# Side-chain replacements in a minibinder against a Chloroflexota nucleotidyltransferase domain

The target was a nucleotidyltransferase domain-containing protein from Chloroflexota.

Target sequence: MREYHWPAEGTQLVAGVQPPGFAPVTEEALDEIVRRIVAELQPEKIILFGSYAYGAPSGDSDADLLVIMETDARSADRYLAVSRLLRPRPFPLDILVKTPGEIAQALERGDFFIHEIVTQGRVLYERYH

Starting minibinder: QDDFTKEVIRRAYEELRRRVPDVSPDEDAFLKRRFLRVVERSLLPEPYSDEEIRETVAEFLEDAAQDAKERLARRRAAQ

The predicted pose of the binder on its target:
């Protein structure tokens, strides 16, 4: 069994407005989402990005998740696999699924969006080596 | 290519709205913005054949409609 890495203490969720009609975005709720994804999909890394990681979340904000995992599935099928796993939503989620190769290629070509996520995002899970 | 992509998006959102009727203009803008983001991030990055697009769009629409209904129900309950 591979040893799992949890985020280091000192990295905090950005305090935000509770999404209307949803539970608050909390450390405990994110931990449960991470456990579910890890158990079913065995990703390399899960990163929280966007307003809950480094911005100012509003009541309409999604918690933005990047799931990095090895897969031959097409982008839409990867999205669906994660999306179905997390229904019903504890709070609004926006899901992005990429392979390690796709992340490497995006960084190599200077993709600002991916660069921001990997440098500013909050790592919720990383497979231990 | 670009025109095909725009047509796929337009038709997909029309199909979403058939599953999620009776929304206000503000609610429509809210749903459309989120749907377009998911489409751009998860449907459009790879080329698809016409048959694959039809099948993928159907599954995507089912998931997106469920998501839209949950968001609307909770937003309305909070008002």
């Amino acid at each position: 069994m591979r040893e799992y890495h949890w985020p280091a203490e000192g990295t905090q969720l950005v305090a935000g407005v509770q999404p209307p009609g949803f539970a608050p975005v909390t450390e405990e709720a994110l931990d449960e989402i991470v456990r579910r994804i890890v158990a079913e999909l065995q990703p390399e890394k899960i990163i929280l990005f966007g307003s809950y990681a480094y911005g100012a979340p509003s009541g309409d904000s999604d918690a933005d998740l990047l799931v990095i995992m090895e897969t031959d599935a097409r982008s839409a099928d990867r999205y669906l696999a994660v999306s179905r796993l997390l229904r019903p939503r504890p709070f609004p989620l926006d899901i992005l699924v990429k392979t390690p190769g796709e992340i490497a290629q995006a960084l190599e070509r200077g993709d600002f969006f991916i660069h921001e996520i990997v440098t500013q995002g909050r790592v919720l899970y990383e497979r231990y080596h | 290519q670009d025109d095909f992509t725009k047509e796929v998006i337009r038709r997909a959102y029309e199909e979403l709205r058939r599953r999620v009727p009776d929304v206000s203009p503000d609610e429509d803008a809210f749903l459309k913005r989120r749907f377009l983001r998911v489409v751009e991030r998860s449907l459009l990055p790879e080329p698809y054949s016409d048959e694959e697009i039809r099948e993928t769009v159907a599954e995507f629409l089912e998931d997106a409609a469920q998501d839209a209904k949950e968001r609307l129900a909770r937003r309305r309950a909070a008002q």

All structures and binding outcomes here were predicted by computer, and none was measured in the lab.

1. Arg41→Lys, in the binder's second helix, left computed binding about where it was. The arginine had formed salt bridges with the target's Asp64 and Asp94 and rested against its Leu96. Lysine kept only the bridge to Asp94, which suggested that the other contacts added little in this setting. The starting design remained the best so far.

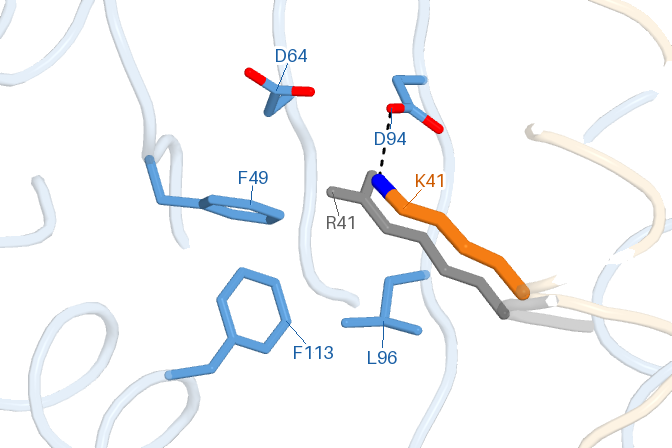
Arg41→Lys near the target's Asp64, Asp94 and Leu96, with the old side chain in gray, the new one in orange and target residues in blue. These views use one predicted model apiece and draw its polar contacts as dashes; the text follows the consensus of the predictions, so the two can differ.

2. With Ser42→Tyr/Glu52→Trp, computed binding went down, and the pair was dropped. In the second helix, Tyr42 gave up serine's backbone hydrogen bond with the target's Ala76 but reached the backbone of its Ile95 and Leu96. In the third, Trp52 merely leaned on the target's Arg74, where glutamate had made a salt bridge. Losing that charge pair may have outweighed the tyrosine's gains, though neither replacement was tried alone.

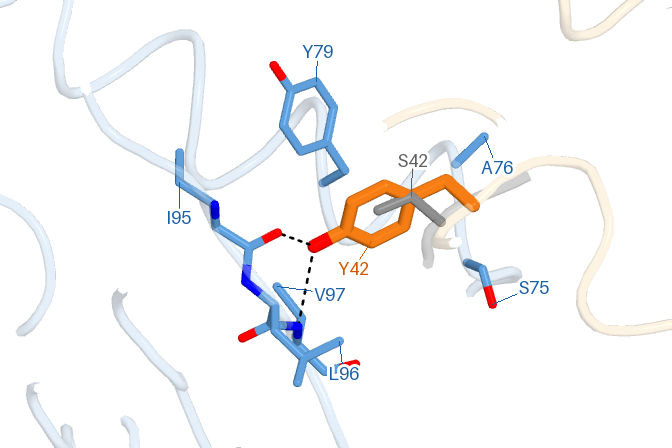
Ser42→Tyr, with the target's Ser75, Ala76, Tyr79, Ile95 and Leu96.

3. Val38→Gln/Ser42→Thr raised computed binding and became the best design so far. Like valine, Gln38 lay against the target's Tyr79, but its amide also hydrogen-bonded to the backbone of the target's Ile95. Thr42 nestled against the target's Ser75 and Ala76, without serine's backbone bond. The binder shifted, bringing its Arg33 to the target's Asp60 backbone and Asp62 side chain. Either replacement, or the repositioning, could have supplied the gain.

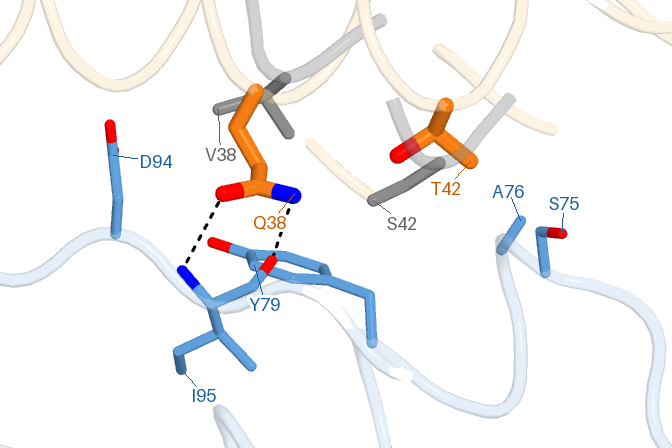
Val38→Gln/Ser42→Thr beside the target's Ser75, Ala76, Tyr79 and Ile95.

4. Gln38→Met sent computed binding down, so glutamine stayed. Methionine still touched the target's Tyr79, but it lacks the amide that had bonded to the target's Ile95 backbone. The binder moved again, and its Arg33 lost hold of the target's Asp60 and Asp62. A polar tip at position 38 probably helped to settle the helix in place.

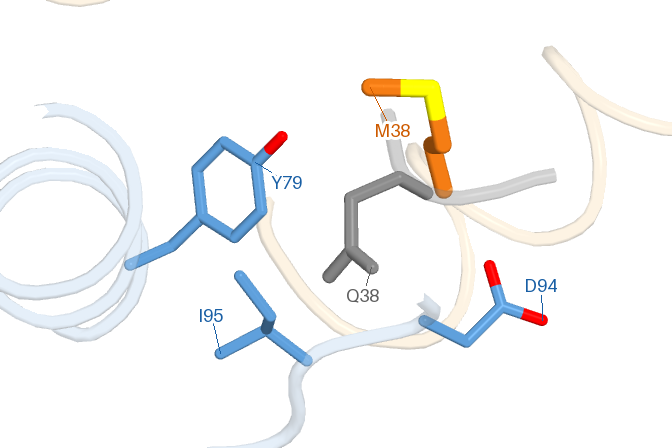
Gln38→Met, with the target's Tyr79, Asp94 and Ile95.

5. Computed binding went up with Phe30→Tyr, which was carried forward. This second-helix ring already sat against the target's Phe22 and Pro92. Tyrosine preserved that fit, touched the target's Asp62, and added hydrogen bonds to its Arg89 and the backbone of its Leu93. The residues differ only by a hydroxyl, so the likely benefit was satisfying polar groups at the edge of a greasy patch.

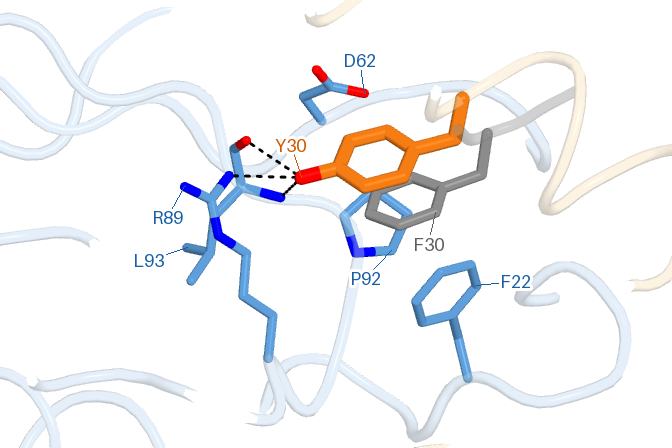
Phe30→Tyr among the target's Phe22, Asp62, Arg89, Pro92 and Leu93.

6. Arg33→Leu/Arg37→Leu/Gln38→Tyr/Asp67→Phe brought computed binding down sharply and was discarded. Between them, the binder's arginines had formed salt bridges with the target's Asp62 and Asp94, whereas neither leucine made a lasting contact. Tyr38 spread over the target's Tyr79, Asp94 and Ile95, Phe67 found its Phe22, Phe91 and Pro92, and the binder docked differently. Stripping positive charge from opposite an acidic patch was a plausible cause, though not an isolated one.

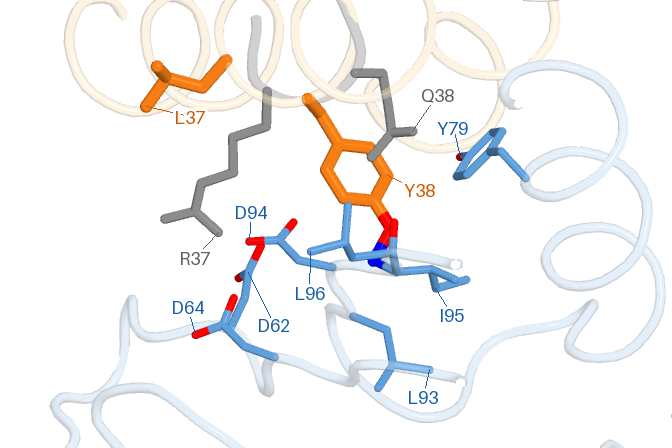
Arg37→Leu and Gln38→Tyr, with the target's Asp62, Tyr79, Asp94 and Ile95.

7. For Arg34→His/Arg41→Tyr, computed binding went down, and neither was kept. His34 exchanged arginine's hydrogen bonds to the target's Tyr79 and Ser83 for bonds to its Asp62 and Asp94. Tyr41 gave up the salt bridge to Asp94, but bonded to the target's Asp64 and covered its Phe49, Ile95, Leu96 and Phe113. The new contacts looked reasonable and offered no clear explanation for the decline.

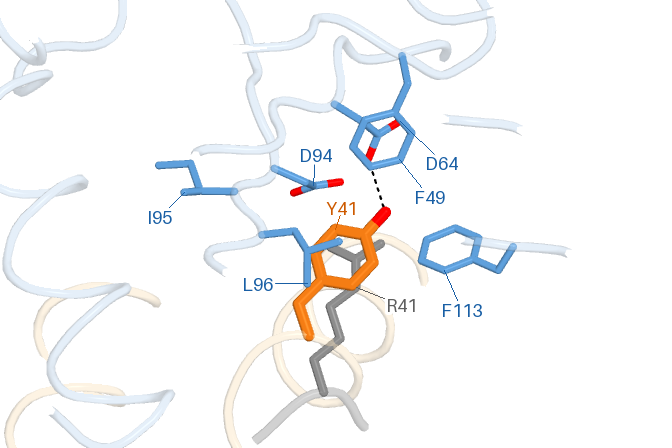
Arg41→Tyr near the target's Phe49, Asp64, Asp94, Ile95, Leu96 and Phe113.

8. Arg41→Trp on its own lowered computed binding and was set aside. The indole lay across the target's Phe49, Ile95, Leu96 and Phe113, a hydrophobic surface that should suit it, at the price of the salt bridge to the target's Asp94. However, the binder shifted, and its Glu27 and Tyr30 came away from the target's Phe22. In this background, fitting the large ring may have disturbed the other end of the helix.

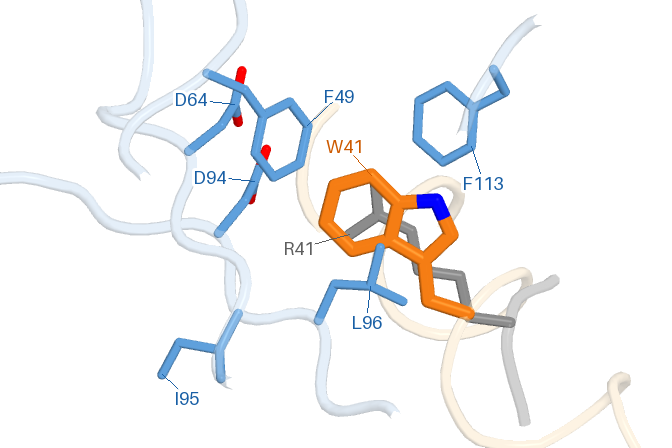
Arg41→Trp, with the target's Phe49, Asp94, Ile95, Leu96 and Phe113.

9. Tyr13→Leu/Asp26→Glu/Arg34→Ser/Arg41→Trp pushed computed binding up, making this variant the best design so far. Trp41 touched the same target residues as it had alone. Position 13, in the first helix, stayed clear of the target, and Glu26 kept aspartate's contact with the target's Pro20 but not Pro19. Ser34 only grazed the target, giving up arginine's hydrogen bonds but removing a positive charge from beside the target's Arg89. That smaller, neutral residue may have let the helix accommodate tryptophan, although no variant singled it out.

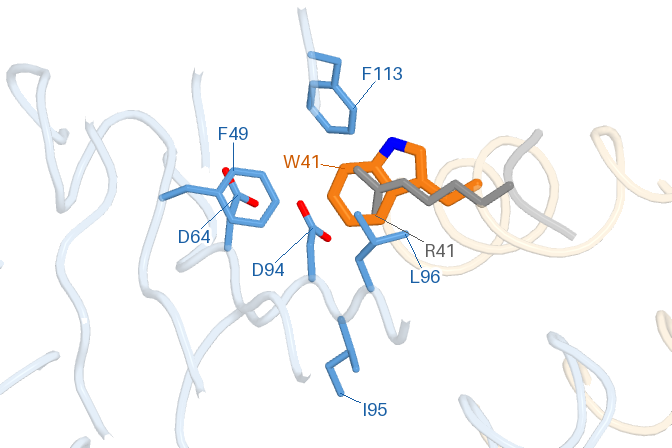
Arg41→Trp among the target's Phe49, Asp64, Asp94, Ile95, Leu96 and Phe113.

10. Gln66→Ala made no real difference to computed binding and was not adopted. From the third helix, both glutamine and alanine touched the target's Arg87. The long polar side chain apparently offered little that a methyl group could not.

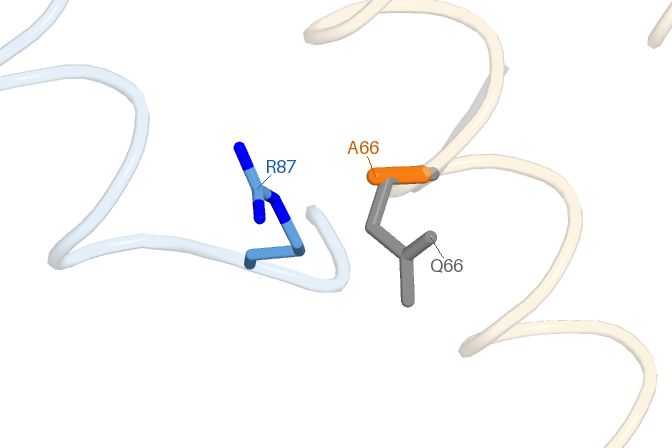
Gln66→Ala next to the target's Arg87.

11. Computed binding went down with Ser34→Gly/Glu59→His, so the best design so far stood. His59 kept glutamate's contact with the target's Leu80 and removed a negative charge near its Asp77, which might have been expected to help. Gly34, like serine, hardly reached the target. The contacts left the result unexplained, though glycine tends to destabilize helices and could have loosened this one.

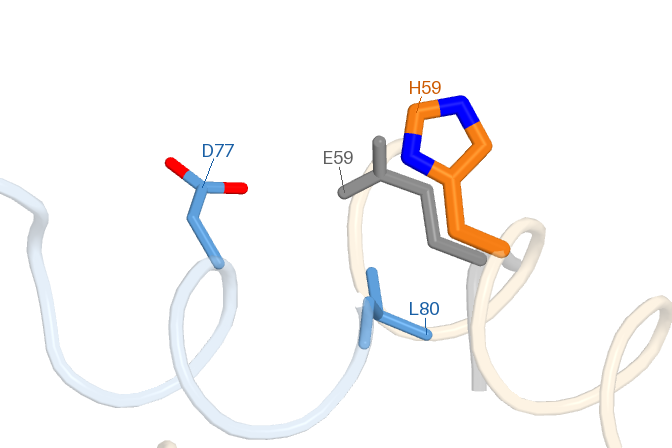
Glu59→His, with the target's Asp77 and Leu80.

12. Tyr30→Glu/Glu46→Gln/Glu59→Ile/Arg71→Ala drove computed binding far down and was rejected. Glu30 lost the tyrosine's ring contacts and hydrogen bonds, and put a negative charge near the target's Asp62. Ala71 could no longer bond to the target's Arg89 backbone, Gln46 left the target's Ser75, and Ile59 lay against its Ala76 and Leu80. Given the earlier gain from Tyr30, its removal was the leading suspect, though the others may have contributed.

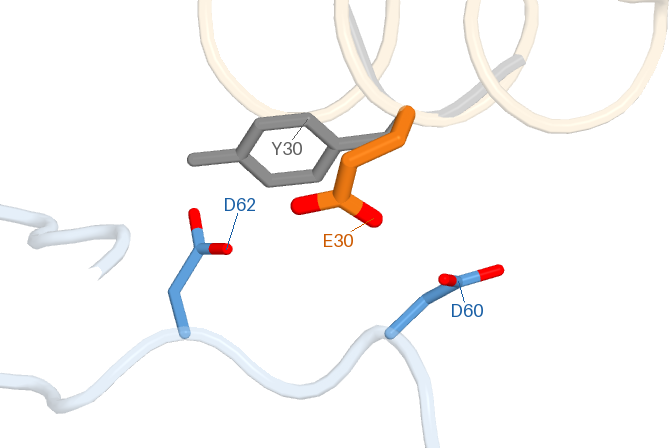
Tyr30→Glu near the target's Asp60 and Asp62, with the old binder laid onto the new pose.

13. After Glu46→Phe, computed binding held about level, and glutamate was retained. This residue sits in the loop between the binder's second and third helices, where both side chains touched the target's Ser75. The ring found no hydrophobic partner, which probably explains why its bulk earned nothing.

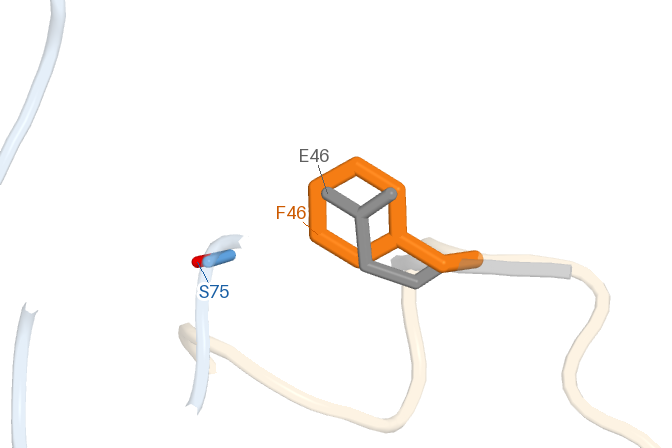
Glu46→Phe beside the target's Ser75.

14. Glu27→Leu/Gln38→Tyr/Tyr48→Trp/Arg75→Leu caused a large fall in computed binding and went no further. Leu27 stayed against the target's Phe22, but the other replacements each gave up a hydrogen bond to the target's backbone: position 38 to Ile95, loop position 48 to Ala76, and position 75 to Gly21. The binder's Phe60 also lost touch with the target's Ala76 and Leu80. Trading directional bonds for plain surface contact may have cost the fit, but the blame could not be divided.

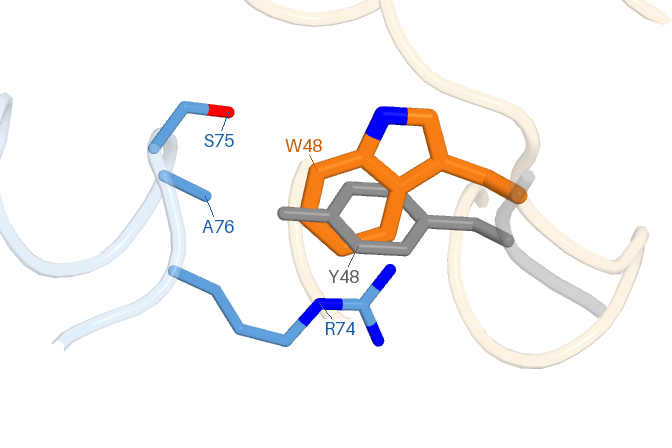
Tyr48→Trp, with the target's Arg74, Ser75 and Ala76.

15. Arg74→Gln, late in the binder's third helix, left computed binding essentially unchanged and was not taken up. Arginine had rested on the target's Pro88, while glutamine only brushed that residue and the target's Tyr4. With no salt bridge to lose, the position seemed to matter little.

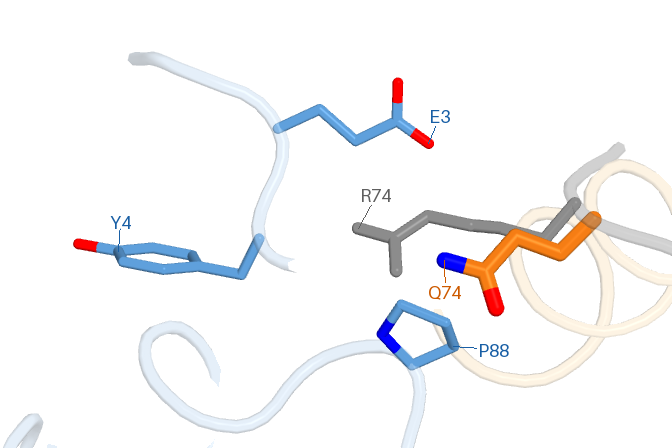
The binder's Arg74→Gln near the target's Glu3, Tyr4 and Pro88.

16. Computed binding stayed about the same with Glu46→Gln, so the best design so far was unaltered. Glutamine drifted off the target's Ser75, and the binder's Tyr48 lost its bond to the target's Ala76 backbone. Neither loop contact appeared essential. This replacement was therefore unlikely to have caused the fall in variant 12 by itself.

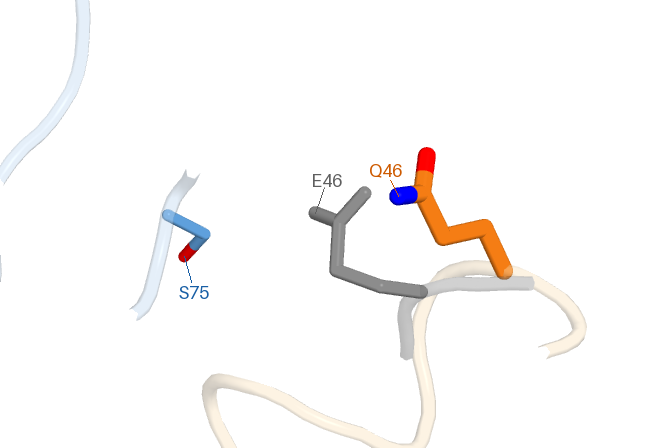
Glu46→Gln, with the target's Ser75.

17. Gln38→Glu moved computed binding neither clearly up nor down, and glutamine remained. Glutamate kept the contact with the target's Tyr79 and a hydrogen bond to its Ile95 backbone, despite bringing negative charge near its Asp94. Set beside the methionine result, this suggested that hydrogen bonding mattered more here than neutrality.

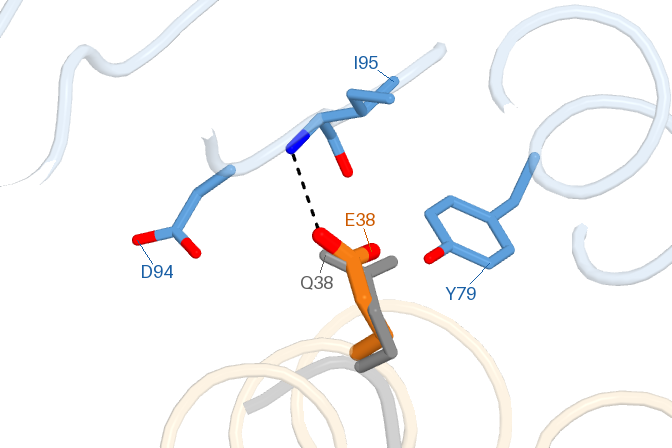
Gln38→Glu among the target's Tyr79, Asp94 and Ile95.

18. With Glu27→Gln/Glu46→Pro, computed binding went down, and the pair was left out. Gln27 stayed against the target's Phe22 and gained a bond to its Gly21 backbone. Pro46 lost the target's Ser75, and the binder's Tyr48 let go of the target's Ala76, but both losses had been tolerated with Gln46. Proline's rigid backbone may have strained the loop, though an effect of Gln27 could not be excluded.

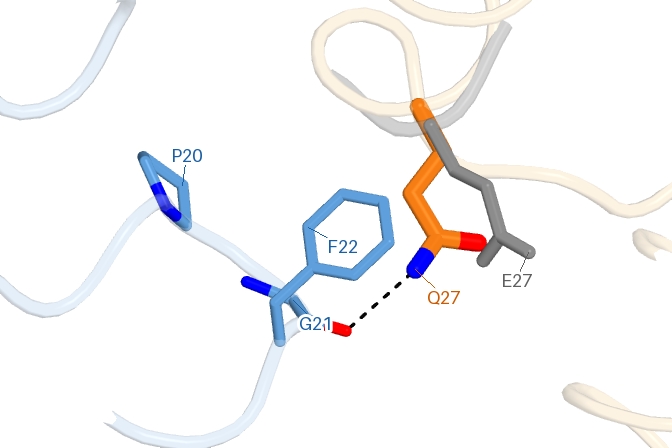
Glu27→Gln, with the target's Pro20, Gly21 and Phe22.

The best design overall was variant 9, carrying Tyr13→Leu/Asp26→Glu/Phe30→Tyr/Arg34→Ser/Val38→Gln/Arg41→Trp/Ser42→Thr. Its computed binding was far above that of the starting design, and its interface was predicted with confidence.

Final sequence: QDDFTKEVIRRALEELRRRVPDVSPEEDAYLKRSFLRQVEWTLLPEPYSDEEIRETVAEFLEDAAQDAKERLARRRAAQ

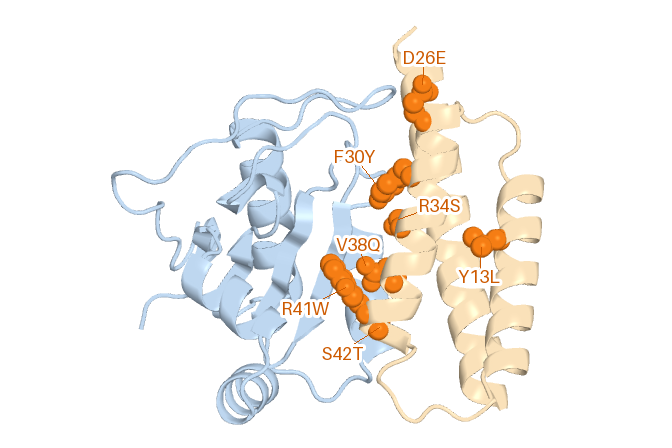
The whole final complex, with the target in pale blue, the binder in pale orange and side chains that differ from the start as orange spheres.

Against this target, the predictions favored a second helix that combined close packing with well-placed hydrogen bonds. Binder position 30 did best as tyrosine, with its ring on the target's Phe22 and Pro92 and bonds to Arg89 and the Leu93 backbone. Position 38 suited a polar side chain, glutamine or glutamate, able to reach the target's Ile95 backbone, with threonine nearby at 42. Tryptophan at 41 covered the target's Phe49, Leu96 and Phe113, but was favored only alongside other replacements, including a small serine at 34. Arginines at 33 and 37 answered the target's Asp62 and Asp94.

On the binder's third helix, Phe60 lay against the target's Ala76, Tyr79 and Leu80, while Glu52 paired with the target's Arg74, and Asp63 and Glu70 with its Arg87. Of these, only Glu52 was ever replaced, so their roles rested mainly on the modelled contacts. Binder positions 46, 66 and 74 tolerated some change but gained nothing from it.

The predictions disfavored methionine at 38. With less certainty, because the replacements came in groups, they also weighed against an acid at 30, leucines at 33 and 37, tyrosine at 38, glycine at 34, proline at 46, and giving up charge pairs or backbone hydrogen bonds for hydrophobic bulk alone.